# Design review: an antibody Fv against RecX

The target was the regulatory protein RecX from Bacillota, or possibly one domain of it: MRNSKPRRSAKEAALDCLSRRALTYYELETRLKNKGYNDGEINPVLEKLLEWGYLNDQELTLAYAKSRLKRFSRRRVQQDLLNRGLAPELIDQALKEVYSSADEYQQCLAFAEQWWLQEEKSWEHKNSSEKTRPKIPRELWIKQKIFRKLSQRGYSSEMVRSVLAEIHEDGDEDDGNLEDV

The starting binder was an antibody Fv: VH: EVQLVESGGGLVQPGGSLRLSCAASGFTLIDYIMNWVRQAPGKGLEWVGEILSLAGVTTTHYAESVKGRFTISRDDSKNSLYLQMNSLKTEDTAVYYCAREPKNPFPFRKDVSKDFPWGQGTTVTVSS VL: DIVMTQTPLSLSVTPGQPASISCKSSQSLLDFFGNSLLNWVLQKPGQSPQRLIYEASKRDSGVPDRFSGSGSGTDFTLKISRVEAEDVGVYYCMQDFDVLTFGQGTKLEIK

Computed backbone of the complex, before any changes:
């Protein structure tokens, strides 16, 4: 008995496609349509492949993002994933996971360090006049200003708090590998 | 050590049949895409067909020039690949190679070697 | 099937001189992870084929660094910086994005 067209089932065709390489739901659906299968034949197969884990757009999106962001911009990677039929919210989740776990925190930290120097000067100016002198401790005043600026840039409150907790502490700070300024 | 050894070539008349074997060692055949590739005298390399498996489903694909006449199979207990050639034509005269193709590793599939080993080939001559 | 077009079909090269071979595919060879699934295969006289380059630019183990591959998507090049006598044979580009297809081959000879 031949295992070929038109007698080959949609299931057999789908597993054949997946035997060669990983595909998105959209890519596999498109290949099956191009082979002449109709939606009634395709949809039950795709549902079973999802159930069995042979299609997993979330895992595929994450693996793609981890690999490609080392060499390509976020915008380019996002567009490539959209073109492969992946849902925008899934792409956004994967890019935030890969990007924000290292790159976004480092960006936030770099801004905070840069602005700390600026806000120190702002505090000194306001503290020099009795009319404008802040009523709260210097470190807290500076952190509140930086918190507001980082929040305006769209960084999450959780990330901003973590960055500000790392950046400065008065008093019992350990002088491990930092030079005094 | 990965090895592929083809055998079963020989002289056969047009319309005849022949079965080629490829004995594999150093890896498990079912884990890879296996190919037959041929080379007619003085000509370039031509893909003949492939066999691959996923989730207990085995599929084969063939070049149009051999479709309906050639059948690829394997025996997992002997770790051997076969090419059954029927209704042979003079244009099937060639050296036949088996070759192992790497798989694309993804979460539901075993990560396997990126090497692309070829056998030494076996000669088929179709002549009256 | 993906058509592979290879140029030139023959080269005659003085030892020590460079050689360059072009390969074009009828469609993109980029896999899901952004690798170009283009291989360069050498068949020396009387031998079976052996892969030299995979994923367009990566050398197999034991391949001399005078061999380099470049290109992406549909256009690829194999370069030999200084041809040696042992480099004679037929060079094929081969894609493994889908079922295997080969270029016509480039016969490299020493002049």
């Amino acid at each position: 008995m031949r295992n070929s067209k038109p007698r080959r089932s949609a299931k057999e065709a789908a597993l054949d496609c997946l035997s060669r390489r990983a595909l998105t739901y959209y890519e596999l659906e498109t290949r099956l349509k191009n082979k002449g299968y109709n939606d009634g034949e395709i949809n039950p197969v795709l549902e079973k492949l999802l159930e069995w884990g042979y299609l997993n757009d979330q895992e595929l999106t994450l693996a793609y993002a981890k690999s490609r962001l080392k060499r390509f911009s976020r915008r380019r990677v996002q567009q490539d994933l959209l073109n492969r039929g992946l849902a925008p919210e899934l792409i956004d989740q994967a890019l935030k996971e890969v990007y924000s776990s290292a790159d976004e925190y480092q960006q936030c930290l770099a801004f905070a360090e840069q602005w700390w120097l600026q806000e120190e000067k702002s505090w000194e100016h306001k503290n020099s006049s009795e009319k404008t002198r802040p009523k709260i401790p210097r470190e807290l005043w500076i952190k509140q200003k930086i918190f507001r600026k980082l929040s305006q840039r769209g960084y999450s409150s959780e990330m901003v708090r973590s960055v500000l907790a790392e950046i400065h502490e008065d008093g019992d700070e350990d002088d491990g590998n930092l030079e005094d300024v | 050590e990965v090895q592929l050894v083809e055998s079963g070539g020989g002289l056969v008349q047009p319309g005849g049949s022949l079965r080629l074997s490829c004995a594999a060692s150093g890896f498990t055949l079912i884990d890879y895409i296996m190919n037959w590739v041929r080379q007619a005298p003085g000509k370039g390399l031509e893909w003949v067909g492939e066999i691959l498996s996923l989730a207990g489903v085995t599929t084969t694909h063939y070049a149009e020039s051999v479709k309906g006449r050639f059948t690829i199979s394997r025996d997992d207990s002997k770790n051997s690949l076969y090419l059954q050639m029927n209704s042979l034509k003079t244009e099937d005269t060639a050296v036949y190679y088996c070759a192992r193709e790497p798989k694309n590793p993804f979460p539901f599939r075993k990560d396997v070697s990126k090497d692309f080993p070829w056998g030494q080939g076996t000669t088929v001559t179709v002549s009256s | 099937d993906i058509v592979m077009t290879q140029t030139p079909l023959s080269l005659s090269v003085t030892p020590g001189q460079p050689a360059s071979i072009s390969c074009k595919s009828s469609q993109s060879l980029l896999d899901f992870f952004g690798n170009s699934l283009l291989n360069w295969v050498l068949q020396k006289p009387g031998q079976s084929p052996q892969r030299l380059i995979y994923e367009a630019s990566k050398r197999d183990s034991g391949v001399p660094d005078r061999f380099s591959g470049s290109g992406s998507g549909t256009d690829f090049t194999l370069k030999i910086s200084r041809v040696e006598a042992e480099d004679v044979g037929v060079y094929y580009c081969m894609q493994d994005f889908d079922v295997l297809t080969f270029g016509q081959g480039t016969k490299l000879e020493i002049k």

The site was largely helical. On the target, Leu15, Leu18 and Tyr54 offered a hydrophobic patch beside a polar stretch comprising Asp16, Ser19, Arg20 and Arg21, while Leu60, Ala63 and Tyr64 formed another patch. All structures and outcomes described here came from computational prediction and assessment of the interface, not from measurement. Residues are numbered sequentially along each chain, not by an antibody convention.

## Step 1: Light-chain position 96

Asparagine in place of light-chain Asp96, in CDR-L3, was predicted to be advantageous, and this design became the incumbent. The aspartate had made no stable contact, and the asparagine only grazed target Arg20. Light-chain Asp98 meanwhile lost its salt bridge to that arginine, so the contacts did not explain the gain.

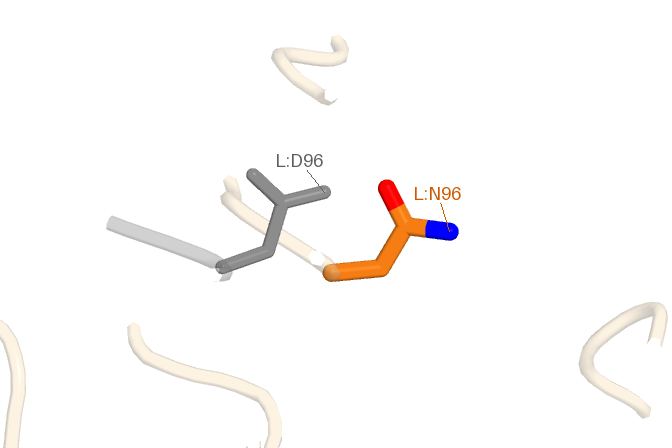
Asparagine in place of light-chain Asp96, with the old side chain gray and the new one orange; target residues, blue in other close-ups, were too distant to draw. These views use one predicted model apiece and draw its polar contacts as dashes; only those that persist from model to model count as bonds in the text.

## Step 2: Heavy-chain position 59

Isoleucine in place of heavy-chain Thr59, in CDR-H2, ranked higher and was carried forward. Threonine had rested against target Asp16; isoleucine kept that contact and also reached Leu15. Elsewhere, heavy-chain Ala55 met target Trp52, and light-chain Leu30 met target Arg68. The larger, nonpolar side chain probably covered the edge of the hydrophobic patch more fully.

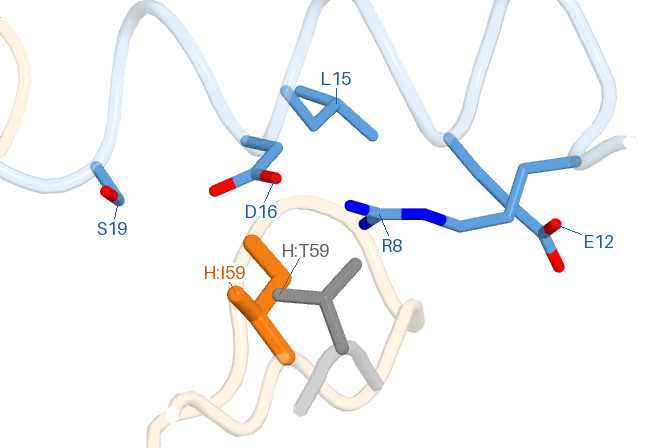
Isoleucine in place of heavy-chain Thr59, with target Arg8, Glu12, Leu15, Asp16 and Ser19.

## Step 3: Heavy-chain positions 101 and 104

Tyrosine in place of heavy-chain Glu101 and tryptophan in place of heavy-chain Asn104, both in CDR-H3, left the ranking about level, and the incumbent stayed. Position 101 gave up a salt bridge to target Arg20. Where Asn104 had only brushed target Arg20 and Arg21, tryptophan lay against both and Ala22, and formed a hydrogen bond between its backbone and that of Ser19. The added packing may have offset the lost charge pair, although neither substitution was tested alone.

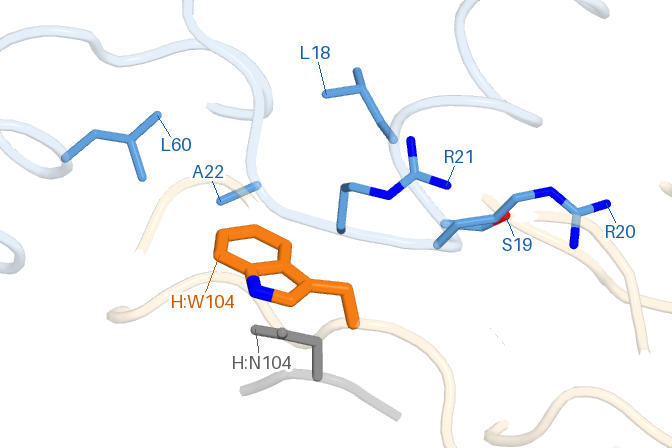
Tryptophan in place of heavy-chain Asn104, with target Leu18 through Ala22 and Leu60.

## Step 4: Heavy-chain position 106 and light-chain position 37

Methionine in place of both heavy-chain Phe106 (CDR-H3) and light-chain Leu37 (CDR-L1) brought a predicted gain, and both were kept. Position 106 exchanged contacts with target Ala22, Glu59 and Leu60 for contact with Asn56. Met37 lightly touched target Arg20 and Arg21, whereas leucine had had no steady partner. In the heavy chain, Ile33 also met target Arg20 and His61 hydrogen-bonded to target Arg8, while Phe108 left target Tyr54. The flexible methionines may have let the interface resettle, but neither could be credited individually.

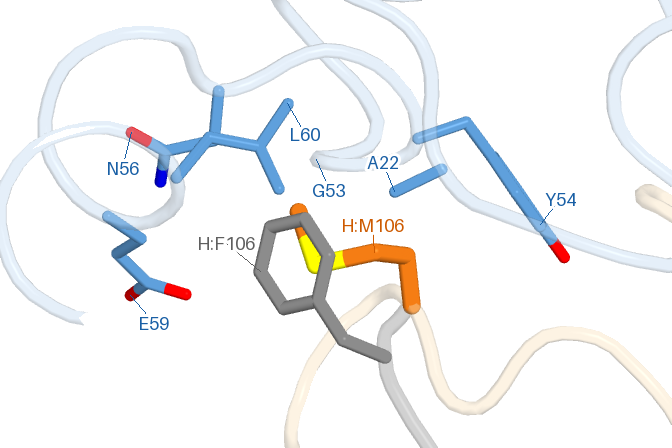
Methionine in place of heavy-chain Phe106, with target Ala22, Gly53, Tyr54, Asn56, Glu59 and Leu60.

## Step 5: Heavy-chain positions 54 and 106

Lysine in place of heavy-chain Leu54 (CDR-H2), together with phenylalanine in place of heavy-chain Met106, was predicted to be severely damaging, and neither was kept. Lysine still lay against target Leu15, Leu18 and Tyr54 but lost Ser19. Phe106 traded target Asn56 for Ala22 and Leu60, and heavy-chain Asn104 lost hydrogen bonds to the target backbone at Ser19 and Arg21. Placing a charge on a hydrophobic patch was a plausible cause, though the pairing left this uncertain.

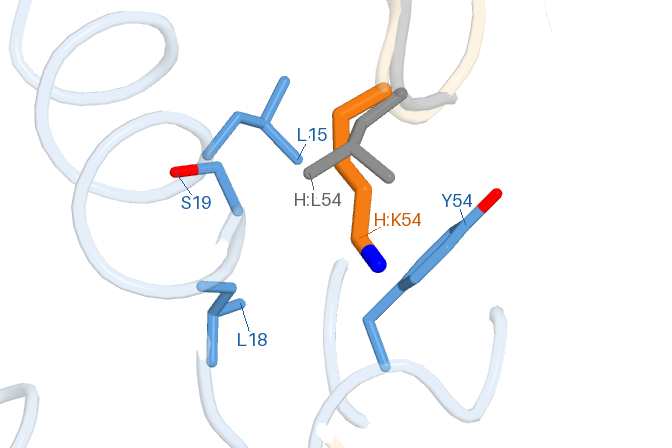
Lysine in place of heavy-chain Leu54, with target Leu15, Leu18, Ser19 and Tyr54.

## Step 6: Heavy-chain position 54

With tyrosine in place of heavy-chain Leu54, the design ranked lower and was set aside. Tyrosine touched the same target residues as leucine: Leu15, Leu18, Ser19 and Tyr54. However, heavy-chain Leu52 lost target Ser19, and heavy-chain Ala55 lost both its contact with target Trp52 and its backbone hydrogen bond to target Tyr54. Accommodating the ring and its polar hydroxyl may have disturbed the loop.

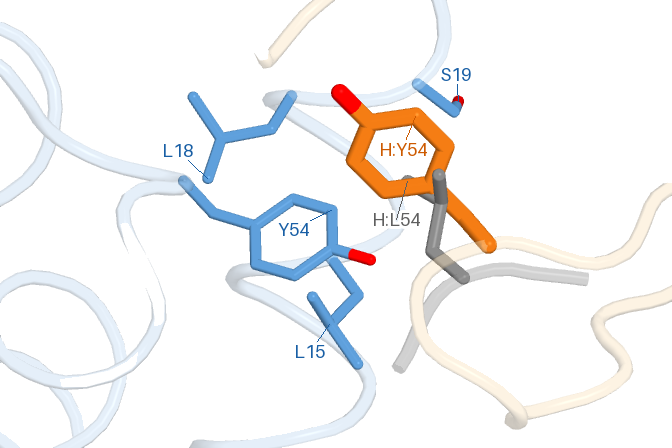
Tyrosine in place of heavy-chain Leu54, with target Leu15, Leu18, Ser19 and Tyr54.

## Step 7: Heavy-chain positions 106 and 109

Phenylalanine in place of heavy-chain Met106 and leucine in place of heavy-chain Arg109, both in CDR-H3, were predicted to be tolerated without benefit, so the incumbent stood. Phe106 left target Asn56 and regained Ala22, Glu59 and Leu60, while neither residue at 109 engaged the target steadily. This suggested that position 106 accepted either side chain and that lysine had been the main liability in step 5, unless Leu109 masked a cost here.

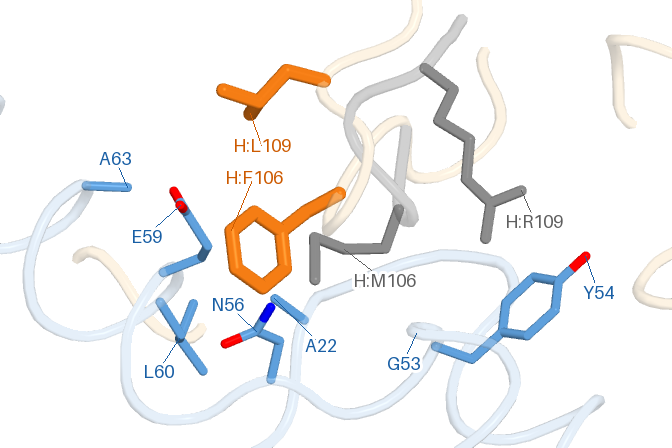
Phenylalanine and leucine in place of heavy-chain Met106 and Arg109, with target residues including Ala22, Asn56, Glu59 and Leu60.

## Step 8: Heavy-chain position 104

Aspartate in place of heavy-chain Asn104 made the design less likely to bind, by the model, and was dropped. In the incumbent, asparagine now hydrogen-bonded to the target backbone at Leu18, Ser19, Arg21 and Ala22. Aspartate held no lasting contact. The two are similar in shape, but only asparagine's side chain can donate hydrogen bonds to backbone carbonyls, which probably accounted for the difference.

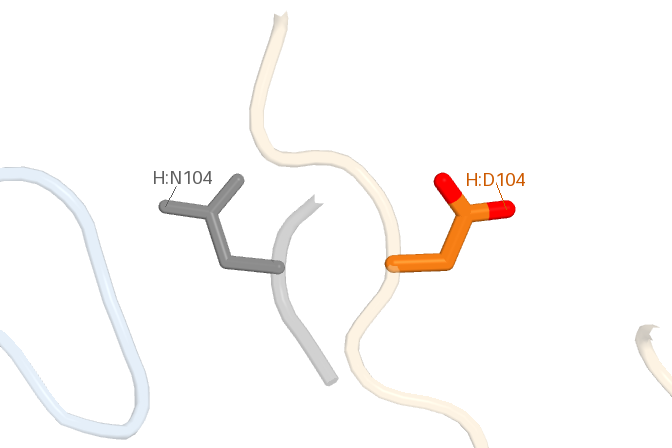
Aspartate in place of heavy-chain Asn104, with the old binder overlaid on the new pose and no target residue near enough to draw.

## Step 9: Light-chain position 97

Tyrosine in place of light-chain Phe97, in CDR-L3, ranked about the same and was not adopted. It preserved the packing and backbone hydrogen bond with target Arg21 and added a hydrogen bond to target Arg31. That bond may have done little more than replace interactions with water.

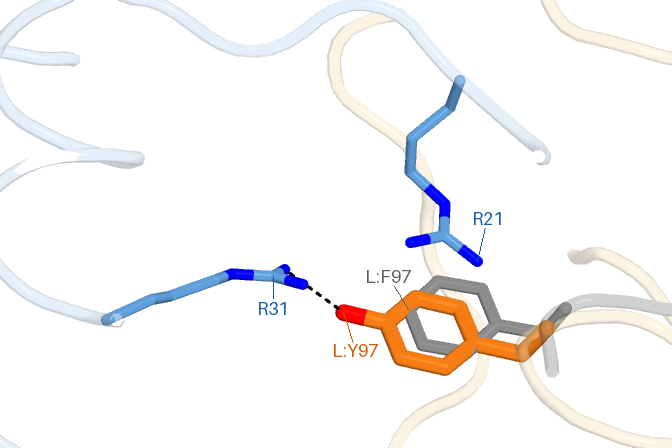
Tyrosine in place of light-chain Phe97, with target Arg21 and Arg31.

## Step 10: Light-chain position 97

Glutamate in place of light-chain Phe97 produced a predicted loss, so phenylalanine remained. A salt bridge to target Arg21 replaced the packing and backbone hydrogen bond there. Heavy-chain His61 and Asn104 also lost hydrogen bonds to target Arg8 and Leu18, respectively, although Asn104 gained one to the backbone of target Arg20. An aromatic ring seemed to suit Arg21 better than an opposite charge did.

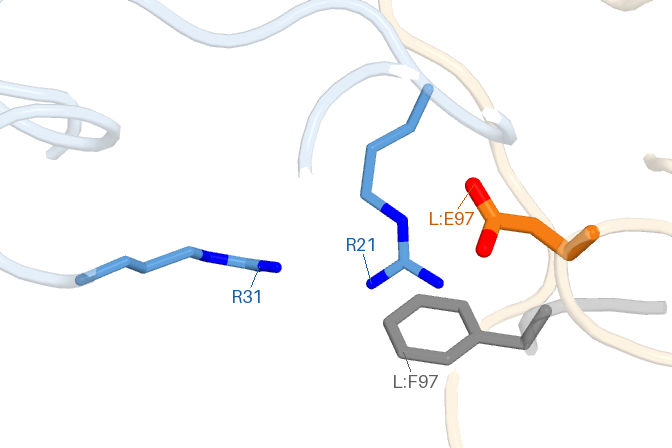
Glutamate in place of light-chain Phe97, with target Arg21 and Arg31.

## Step 11: Heavy-chain positions 52 and 54

Lysine in place of heavy-chain Leu52 and phenylalanine in place of heavy-chain Leu54, both in CDR-H2, made binding more likely, by the model, and gave a new incumbent. Leu52 had touched only target Ser19. Lysine hydrogen-bonded to that serine and to the backbone of target Asp16, and formed a salt bridge with Asp16, despite lying near the positive Arg20. Phe54 retained leucine's contacts.

Heavy-chain Ala55 lost the same interactions as in step 6, so that loss did not preclude a gain. Lysine's polar network may have compensated, or the ring may have fitted better without a hydroxyl; the pair did not separate these effects.

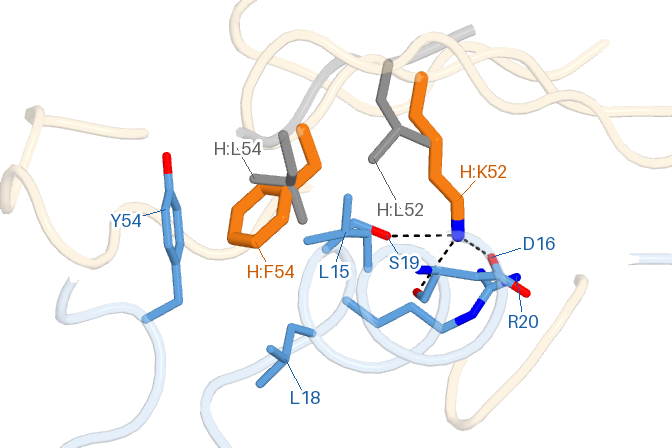
Lysine and phenylalanine in place of heavy-chain Leu52 and Leu54, with target Leu15, Asp16, Leu18, Ser19, Arg20 and Tyr54.

## Step 12: Heavy-chain position 50

Tyrosine in place of heavy-chain Glu50, in CDR-H2, ranked far lower and was discarded. Glutamate had formed a salt bridge with target Arg20, although it sat near the like-charged target Asp16. The variant could not be placed reliably on the target, leaving its contacts unknown. Lost charge pairing and added bulk were both possible causes.

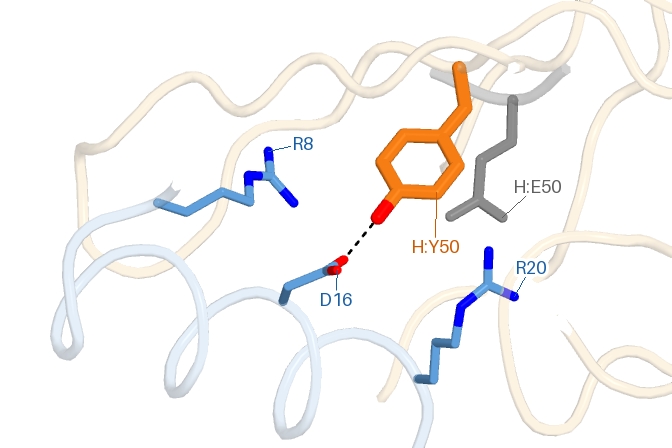
Tyrosine in place of heavy-chain Glu50, with target Arg8, Asp16 and Arg20.

## Step 13: Heavy-chain position 107

Alanine in place of heavy-chain Pro107, in CDR-H3, caused a large predicted loss and was not retained. Proline had nestled against target Gly53 and Tyr54, whereas alanine scarcely reached target Leu18. Heavy-chain Lys103 and Asn104 lost their packing against target Ser19, and light-chain Asp98 lost its salt bridge to target Arg20, which had reappeared in the incumbent. Proline's rigid ring probably shaped the loop as well as supplying contact.

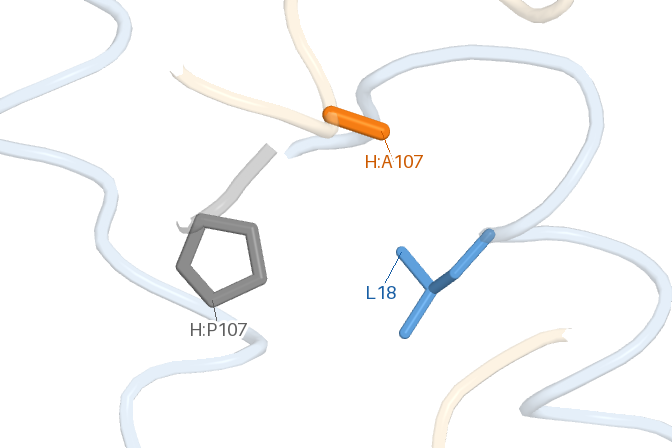
Alanine in place of heavy-chain Pro107, with target Leu18 and the old binder overlaid on the new pose.

## Step 14: Heavy-chain position 107 and light-chain position 97

Leucine in place of heavy-chain Pro107, with aspartate in place of light-chain Phe97, was predicted to be damaging, and the incumbent was unchanged. Leucine kept target Tyr54 and exchanged Gly53 for Leu18. Aspartate, like glutamate earlier, traded packing and a backbone hydrogen bond for a salt bridge with target Arg21. Either substitution could have contributed. Leucine's larger surface may explain why the loss was milder than with alanine.

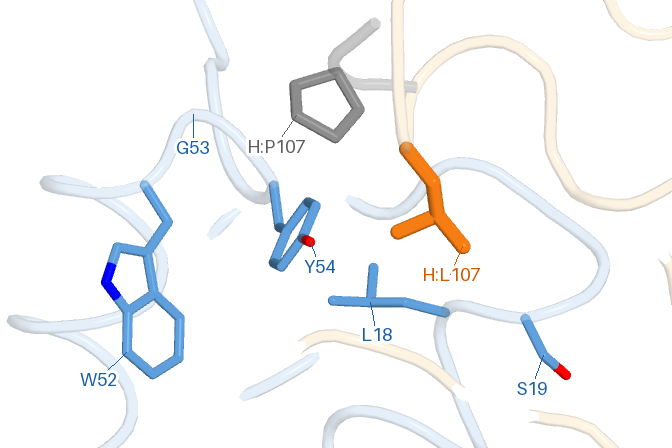
Leucine in place of heavy-chain Pro107, with target Leu18, Ser19, Trp52, Gly53 and Tyr54.

## The final design

The best design came from step 11 and ranked far above the start. It carried heavy-chain Lys52, Phe54, Ile59 and Met106, and light-chain Met37 and Asn96, and its interface was predicted with confidence.

Its sequence was: VH: EVQLVESGGGLVQPGGSLRLSCAASGFTLIDYIMNWVRQAPGKGLEWVGEIKSFAGVTITHYAESVKGRFTISRDDSKNSLYLQMNSLKTEDTAVYYCAREPKNPMPFRKDVSKDFPWGQGTTVTVSS VL: DIVMTQTPLSLSVTPGQPASISCKSSQSLLDFFGNSMLNWVLQKPGQSPQRLIYEASKRDSGVPDRFSGSGSGTDFTLKISRVEAEDVGVYYCMQNFDVLTFGQGTKLEIK

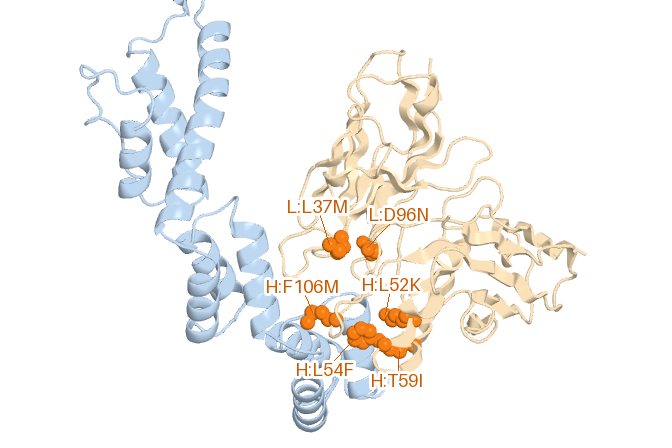
The final complex, with the target pale blue, the binder pale orange and side chains that differ from the start as orange spheres.

## What RecX wants from a binder

In the heavy chain, the predictions favored nonpolar side chains at 54 and 59 around target Leu15, and complementary charges beside them: Glu50 for target Arg20 and Lys52, tested only alongside Phe54, for target Asp16. In CDR-H3 they favored a hydrogen-bond donor, Asn104, facing the target backbone, and a rigid Pro107 against target Gly53 and Tyr54. Position 106 appeared more permissive.

In the light chain, they favored asparagine over aspartate at 96 and an aromatic ring at 97, both ultimately engaging target Arg21. Phe32 and Phe33 covered the patch around target Leu60 and Tyr64, and Asp98 paired with target Arg20, though these were never varied.

The predictions argued against tyrosine at heavy-chain 50, tyrosine or probably lysine at heavy-chain 54, aspartate at heavy-chain 104, and replacing heavy-chain Pro107. They also disfavored an acid at light-chain 97, even when it formed a salt bridge.